The target is a Hedgehog/Intein (Hint) domain-containing protein from Acetobacteraceae, and the sequence here may cover just one domain of it.

Target sequence: MVIHAARTADDRVVFMIPTGVKSVRIVSNASRPSDVIGPFVDDRRYFGVEVGEVLMFESNCTHNITAHLTEGELNGWNTLEQAGTRWTAGNAMLPLGERHPNSIALLALQIKNAGPYVLNETAKAEIAVTA

The site is a stretch of beta strands and neighboring loops. The strands supply hydrophobic side chains such as Val14, Met16, Leu55, Phe57 and Leu106, along with Arg7 and Arg12, while the loops contribute Asp10, Asn60, Asn102 and Ile104. The binder is a 78-residue helical minibinder that meets this surface with helices 2 and 3.

Starting binder: DEFEELFKELVKRLKKAFKKAKKNGGDSEYFYDAFFEEAALLFELLIDSKDKEDREELKELLSSFFKIFQKIMKEFEQ

Folding the sequences together gives this model.
Amino acid sequence: MVIHAARTADDRVVFMIPTGVKSVRIVSNASRPSDVIGPFVDDRRYFGVEVGEVLMFESNCTHNITAHLTEGELNGWNTLEQAGTRWTAGNAMLPLGERHPNSIALLALQIKNAGPYVLNETAKAEIAVTA
Amino acid sequence: DEFEELFKELVKRLKKAFKKAKKNGGDSEYFYDAFFEEAALLFELLIDSKDKEDREELKELLSSFFKIFQKIMKEFEQ
Repeated sequence: MVIHAARTADDRVVFMIPTGVKSVRIVSNASRPSDVIGPFVDDRRYFGVEVGEVLMFESNCTHNITAHLTEGELNGWNTLEQAGTRWTAGNAMLPLGERHPNSIALLALQIKNAGPYVLNETAKAEIAVTA
Repeated sequence: DEFEELFKELVKRLKKAFKKAKKNGGDSEYFYDAFFEEAALLFELLIDSKDKEDREELKELLSSFFKIFQKIMKEFEQ
């Protein structure tokens, strides 16, 4: 199930998360720097978006979601190389933890950086989450 | 205060969006979108707030907004 962003403000993208969803995938464009910039660039990893702070509001509580900042190996993420942010590879797994019964949630992702992408140099990240 | 005034305006807009959705043959997607846009605004205010008392007030208002939405959705889907 694809969840589209309802609101983008500053560097945050906000999603409404259905009841019972315990993990999502952050889906975006992704490219290798060597394919976009040129053959002299040696980085061959796929880069989607650089995700910073993740907050989830559910049942009168705001939760910090930190799996992407603390788990060394997490599916769809590049290596953790910076404090407080991490790059996706374009389809990144994000565990949300336990959910309150019958509660929807709001998920806010802080996007620090995106691209560039092969489609064109000015392409913006199209960020979605799937459950 | 100004958060309470904003909240009252958002609830008024949500109720208008509900009436419009019912009038247009039960357009629930329109109503969901209206709720989500307003709820996201409250959440962003909460995230950006530096004052602990403001954060507590915004949490209570956002929770109340969710409860109003859920109550309306039960009536809408019946």

Every structure and binding outcome here is a computer prediction, with nothing measured. Each trial makes substitutions in the reference, meaning the best binder up to that point, and is compared with it.

## Trial 1: D48K

Within the binder, the D48K change leaves predicted affinity about where it was. Asp48 on helix 2 forms a salt bridge with target Arg12 but sits near the like charge of target Asp10. Lysine pairs with Asp10 instead. With both charges on offer, this probably trades one salt bridge for another, and the starting design remains the reference.

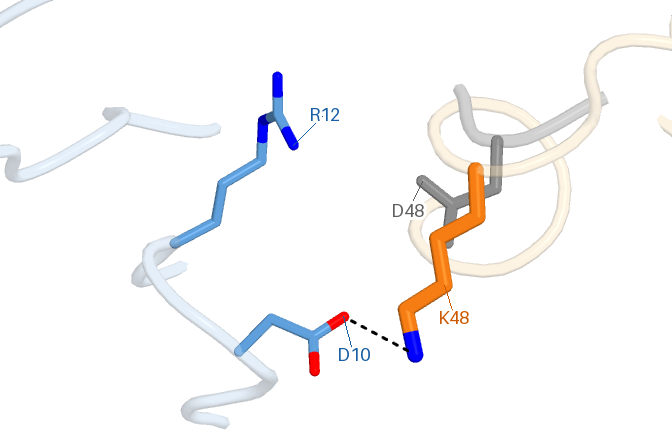
D48K beside target Asp10 and Arg12, with the old side chain in gray, the new one in orange and target residues in blue. Throughout, dashed lines are the polar contacts of just the one model drawn; a bond that most other predictions lack is treated as absent in the text.

## Trial 2: E60D

In silico, E60D should not appreciably alter affinity. The binder's Glu60 on helix 3 only grazes target Asn60, and the shorter aspartate does the same. There seems to be little here to gain or lose, and Glu60 stays.

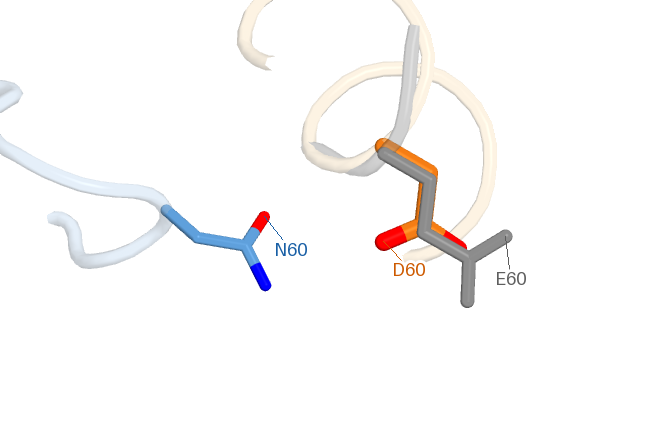
E60D next to target Asn60.

## Trial 3: L46I

L46I is predicted to be neutral for binding. Leucine and isoleucine both rest against target Phe57 from helix 2, so the contact apparently accepts either branching pattern in a hydrophobic side chain of this size. The reference is unchanged.

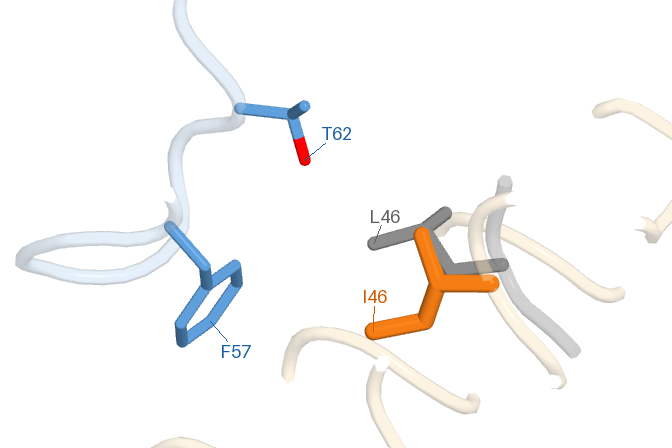
L46I with target Phe57 and Thr62.

## Trial 4: L62M+F66Y

With the reference as the baseline, L62M+F66Y sharply lowers predicted affinity. Both positions are on helix 3. Leu62 touches target Phe57 and Leu106, whereas methionine keeps only Phe57. Phe66 lies against target Ile104 and Leu106; tyrosine leaves Leu106, contacts Ser103 and Ile104, and hydrogen-bonds to the backbone of Asn102 and Ile104.

The new hydrogen bonds may be poor compensation for lost hydrophobic packing, though the blame can't be divided between the substitutions. Neither is kept.

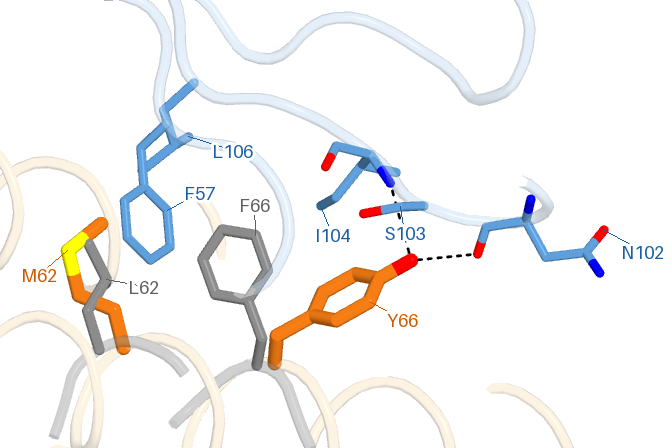
L62M+F66Y with target Phe57, Asn102, Ser103, Ile104 and Leu106.

## Trial 5: F36Y+L46R

Honestly, the F36Y+L46R mutant looks like a big step backward in the prediction. Phe36 on helix 2 nestles among target Ala6, Val14, Phe15, Met16 and Leu106, but tyrosine retains only Met16. Arg46 gives up leucine's contact with target Phe57 and hydrogen-bonds to target Thr62. Each substitution brings a polar group to a greasy surface, so either could be responsible. Both are dropped.

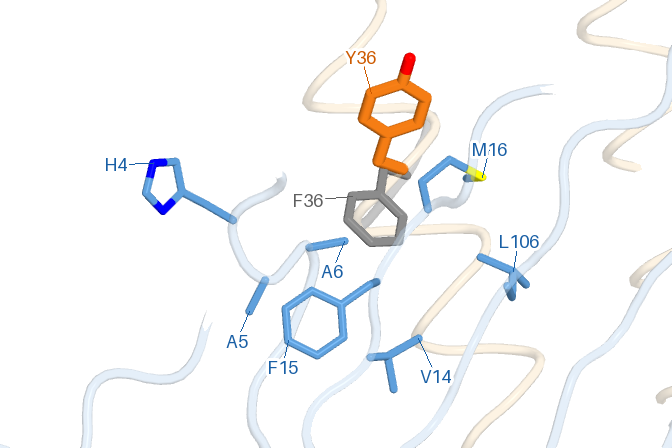
F36Y with target residues including Ala6, Val14, Phe15, Met16 and Leu106.

## Trial 6: F66V

The computed verdict on F66V is essentially unchanged binding. Valine holds on to target Ile104 but no longer reaches Leu106, and the binder's Ser63 loses its hydrogen bond to target Asn60. So an aromatic ring looks optional at position 66, and losing its Leu106 contact is unlikely to explain trial 4 alone. Phe66 stays.

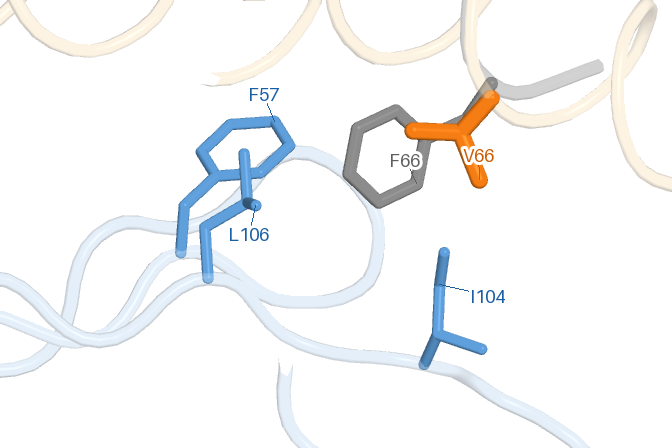
F66V with target Phe57, Ile104 and Leu106.

## Trial 7: L41I+Q70K

Within the binder, the L41I+Q70K change makes no real difference to predicted affinity. Leu41 on helix 2 has no consistent partner, while isoleucine reaches target Arg7. On helix 3, lysine brushes target Asn102 as lightly as Gln70 does. The binder's Phe35 also loses contact with target Ile104. These shifts may be minor or may cancel, and the pair is not adopted.

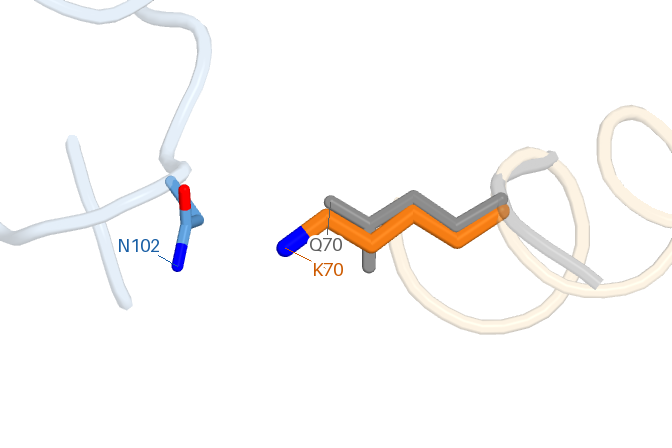
Q70K next to target Asn102.

## Trial 8: I72V

In silico, I72V should raise affinity for the target. Neither isoleucine nor valine at this helix 3 position makes lasting contact with the target, but the binder's nearby Phe69 now meets target Met16. Removing a methyl group might let the helix settle differently, though that is an inference and no direct contact explains the gain. The I72V design becomes the reference.

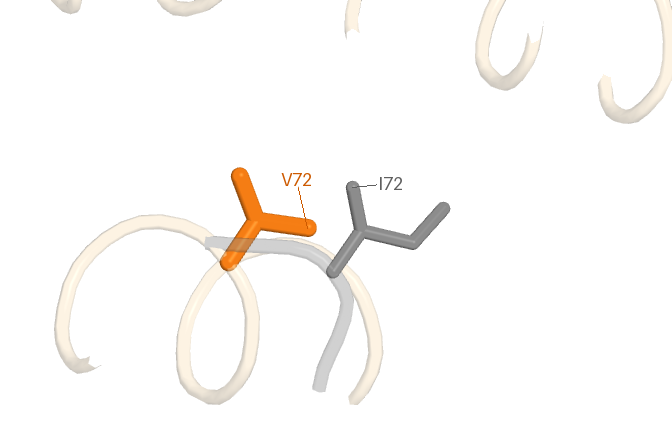
I72V, with no target residue close enough to be drawn.

## Trial 9: F66M

F66M is computed to be neutral for binding. In this reference, Phe66 contacts target Phe57, Ile104 and Leu106. Methionine preserves those and adds Ala105, while the binder's Ser63 loses its hydrogen bond to target Asn60 and Glu60 gains a backbone one to that residue. A flexible hydrophobic chain seems an adequate stand-in for the ring, but without a gain it isn't kept.

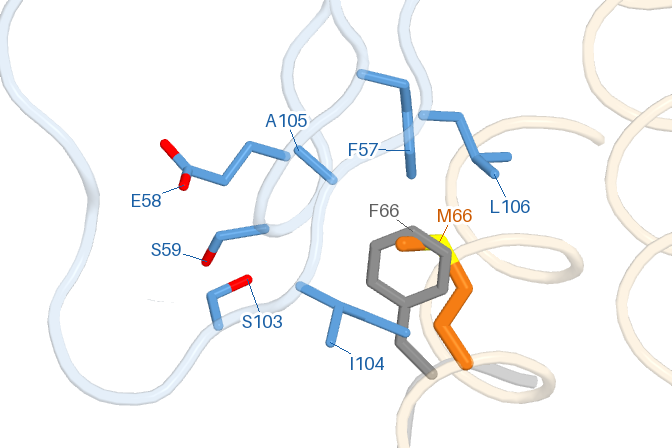
F66M with target residues including Phe57, Ile104, Ala105 and Leu106.

## Trial 10: F66W

Against the reference, F66W lowers modelled affinity a great deal. Tryptophan keeps target Ile104 but loses Phe57 and Leu106. Elsewhere in the binder, Phe35 parts from Ile104, and Gln70 loses the hydrogen bond it makes in the reference to the backbone of target Asn102. Since valine and methionine are tolerated, the likely problem is a ring too bulky to seat without disturbing its neighbors. Phe66 is retained.

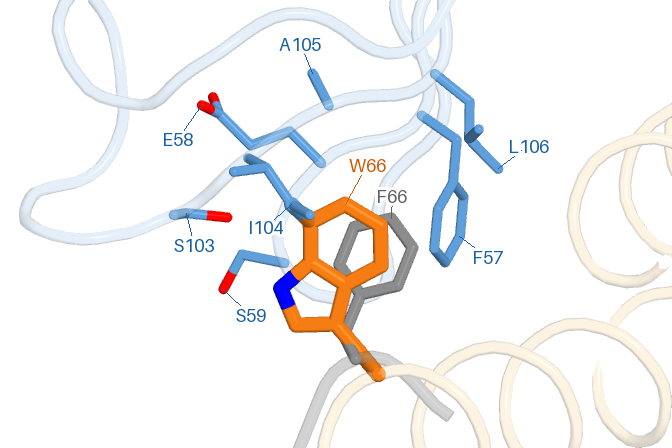
F66W with target residues including Phe57, Ile104 and Leu106.

## Trial 11: I47S+K59P

Frankly, the I47S+K59P mutant looks far worse in silico. In the reference, Ile47 on helix 2 leans on target Arg12 and Leu55, and Lys59 on helix 3 just skims target Phe57 and Asn60. The mutant can't be placed reliably on the target, so there are no new contacts to read. Serine removes hydrophobic bulk and proline tends to break helices; either might do the damage, and both are discarded.

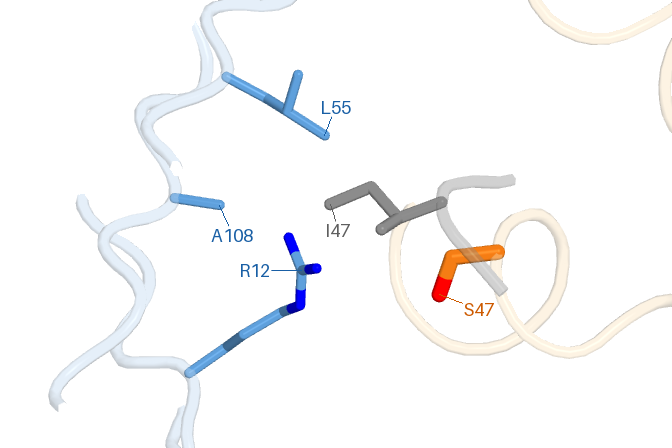
I47S with target Arg12, Leu55 and Ala108.

## Trial 12: Q70E

The verdict on Q70E is little change in predicted binding. The amide of Gln70 hydrogen-bonds to the backbone of target Asn102, whereas glutamate makes only glancing contact. That bond is presumably worth little, perhaps because water can replace it at the edge of the site. The reference stands.

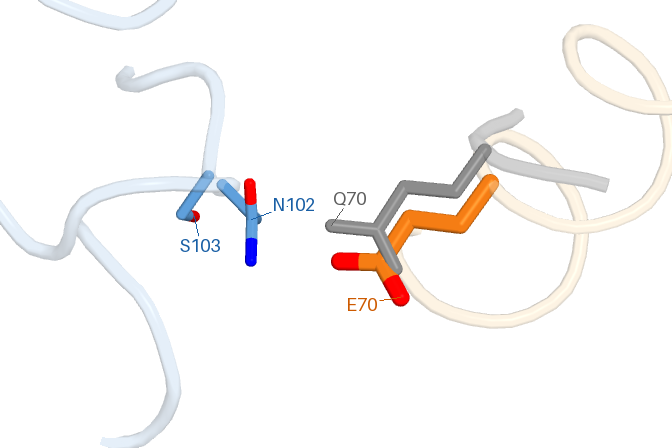
Q70E with target Asn102 and Ser103.

## Trial 13: F35V

Within the binder, the F35V change greatly decreases predicted affinity. Phe35 on helix 2 spans target Met16 and Ile104, and valine makes no steady contact with either. A new contact between the binder's Glu44 and target Ala9 doesn't make up for it. Unlike position 66, this one appears to need a large side chain's reach, so Phe35 stays.

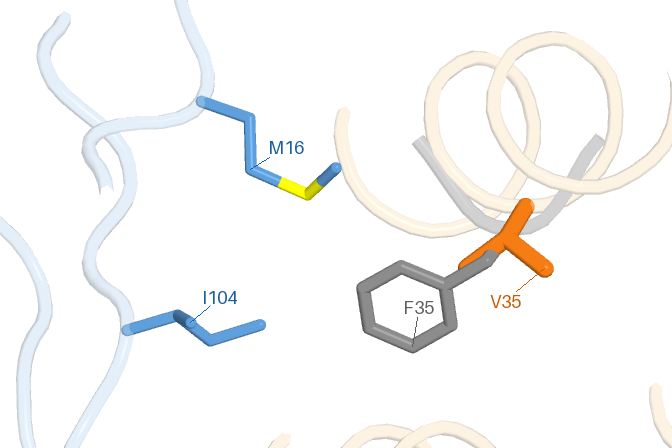
F35V with target Met16 and Ile104.

## Trial 14: Y32Q+K59R

In silico, Y32Q+K59R should increase affinity. Tyr32 on helix 2 lies against target Met16, which glutamine hardly reaches. Where Lys59 makes only light contact, arginine rests on target Asn60 and hydrogen-bonds to its backbone. The binder's Phe66 gains target Glu58 and Ser59, while Ser63 loses its hydrogen bond to Asn60 and Phe69 leaves Met16.

Arginine's long reach and hydrogen-bond donors plausibly suit this loop, but neither substitution is tested alone, so the credit belongs to the pair. Both join I72V in the new reference.

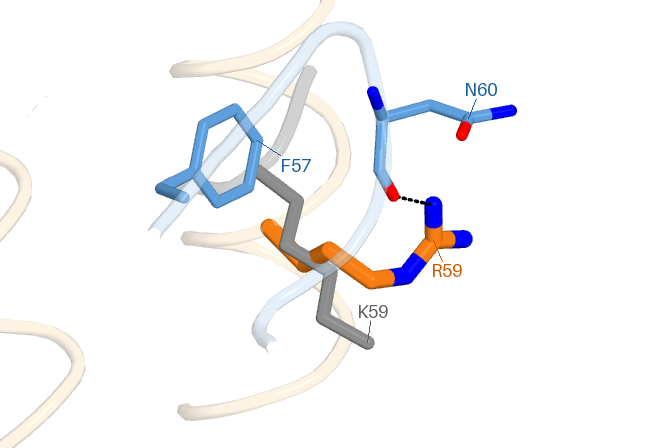
K59R with target Phe57 and Asn60.

## Trial 15: D48N

D48N is expected to be neutral for binding. Asparagine gives up the salt bridge with target Arg12, removes the repulsion with target Asp10 and hydrogen-bonds to Asp10 instead. Negative, positive and uncharged side chains have now fared alike here, probably because each finds a polar partner. Asp48 remains.

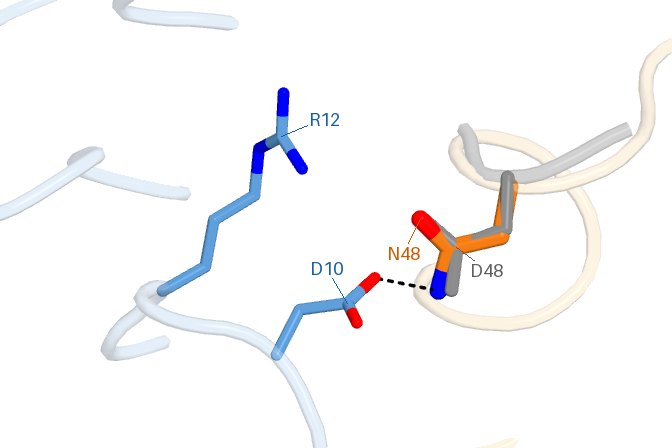
D48N with target Asp10 and Arg12.

## Trial 16: L62W

Taking the reference as the baseline, L62W drastically lowers predicted affinity. Leu62 sits against target Phe57 and Leu106, and with tryptophan there the model finds no convincing bound arrangement. The indole may simply not fit. Together with trial 4, this hints that the spot is particular about shape, and leucine is kept.

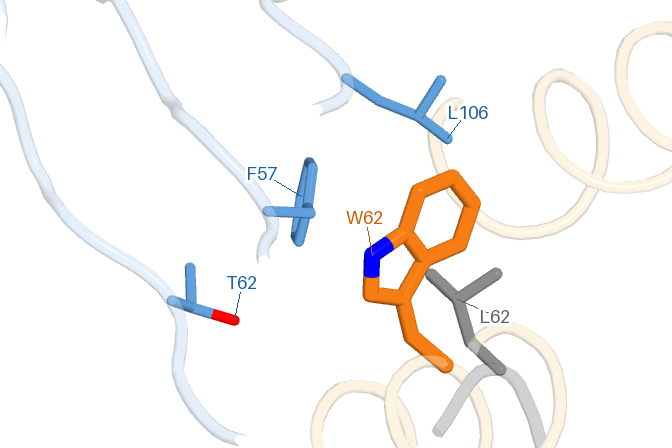
L62W with target Phe57, Thr62 and Leu106.

## Trial 17: S63T

Honestly, the S63T mutant looks like a wash in the model. Ser63 on helix 3 touches target Asn60 and, in this reference, hydrogen-bonds to the backbone of target Ser59. Threonine keeps the Asn60 contact but loses the bond, and the binder's Phe66 slips off Ser59. These loop contacts seem dispensable, and the reference is unchanged.

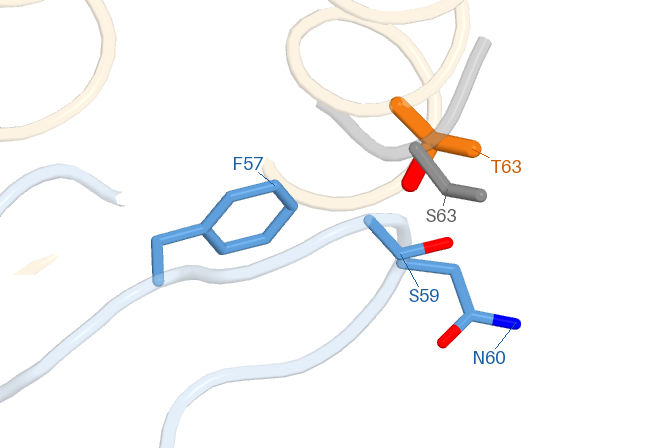
S63T with target Phe57, Ser59 and Asn60.

## Trial 18: F36L+F69A

The computed verdict on F36L+F69A is reduced binding. Leu36 still touches target Ala6, Phe15 and Met16 but misses Val14 and Leu106. Alanine at position 69 loses phenylalanine's contact with target Ile104. The binder's Gln32 and Ala39 pick up Met16 and Leu106 respectively, yet that apparently can't offset the loss of both rings. Which matters more is unresolved, and neither substitution is kept.

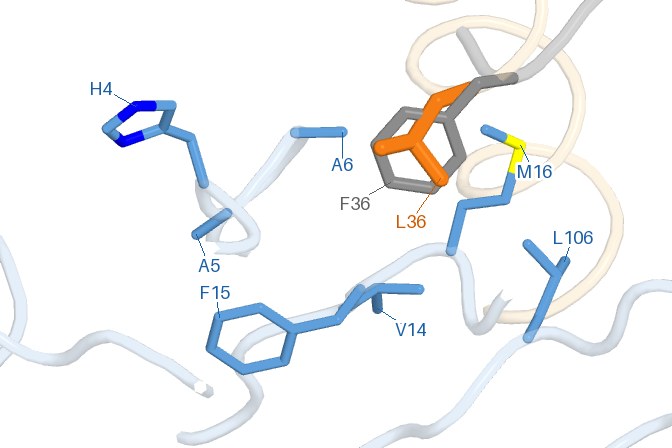
F36L with target residues including Ala6, Val14, Phe15, Met16 and Leu106.

## Trial 19: A39G+E44D

Within the binder, the A39G+E44D change decreases predicted affinity. On helix 2, both Ala39 and glycine make only faint contact with target Leu106. Glu44 contacts target Val14 and forms a salt bridge with target Arg7; aspartate keeps that bridge and adds one to Arg12, but loses Val14.

The binder's Phe35 also loses target Met16, and Phe36 loses Ala6 and Val14. Glycine and aspartate both favor helices less than the residues they replace, so a loosened helix 2 may outweigh the extra salt bridge. The pair is dropped.

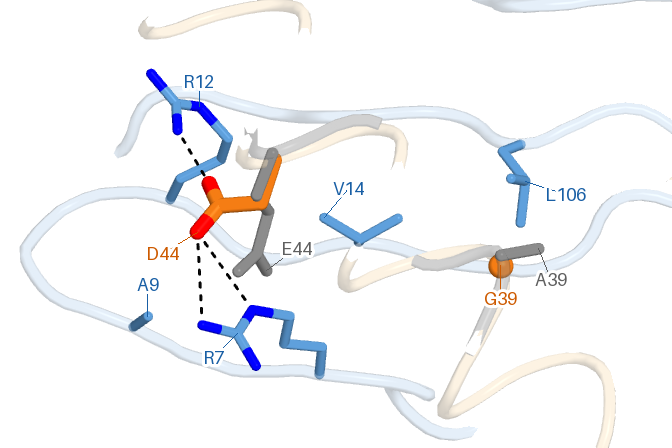
A39G+E44D with target Arg7, Ala9, Arg12, Val14 and Leu106.

## The final design

The best design overall is the trial 14 reference, carrying Y32Q+K59R+I72V. It is predicted to bind far better than the start, and its interface is modelled with confidence.

Final binder: DEFEELFKELVKRLKKAFKKAKKNGGDSEYFQDAFFEEAALLFELLIDSKDKEDREELRELLSSFFKIFQKVMKEFEQ

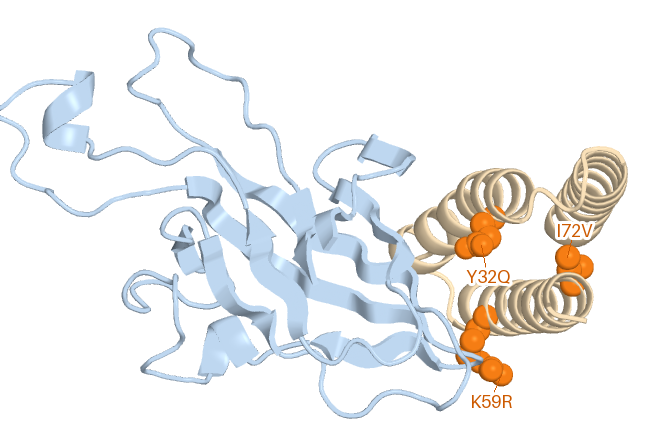
The final complex, with the target in pale blue, the binder in pale orange and the side chains that differ from the start as orange spheres.

## What this target wants

The predictions favor a closely fitted hydrophobic face. On binder helix 2, that means Phe35 across target Met16 and Ile104, with Phe36 against the patch around Val14, Phe15 and Leu106, although the evidence for Phe36 comes from paired substitutions. Phe43, never varied, covers target Leu55, Met56 and Phe57, flanked by Ile47 and by leucine or isoleucine at position 46. On helix 3, the models favor Leu62 against target Phe57 and Leu106, and a hydrophobic residue no larger than phenylalanine at position 66.

Around that core, the favored design has Arg59 at the target's Asn60 loop together with Gln32, Glu44 paired with target Arg7, and Val72 away from direct contact. Binder positions 48, 60, 63 and 70 tolerate the polar alternatives tried.

The predictions argue against shrinking Phe35 or putting tryptophan at 62 or 66. Less directly, they also disfavor polar groups in the hydrophobic face and proline or glycine within the binding helices. An added hydrogen bond or salt bridge is not expected to pay off if it costs the core its fit.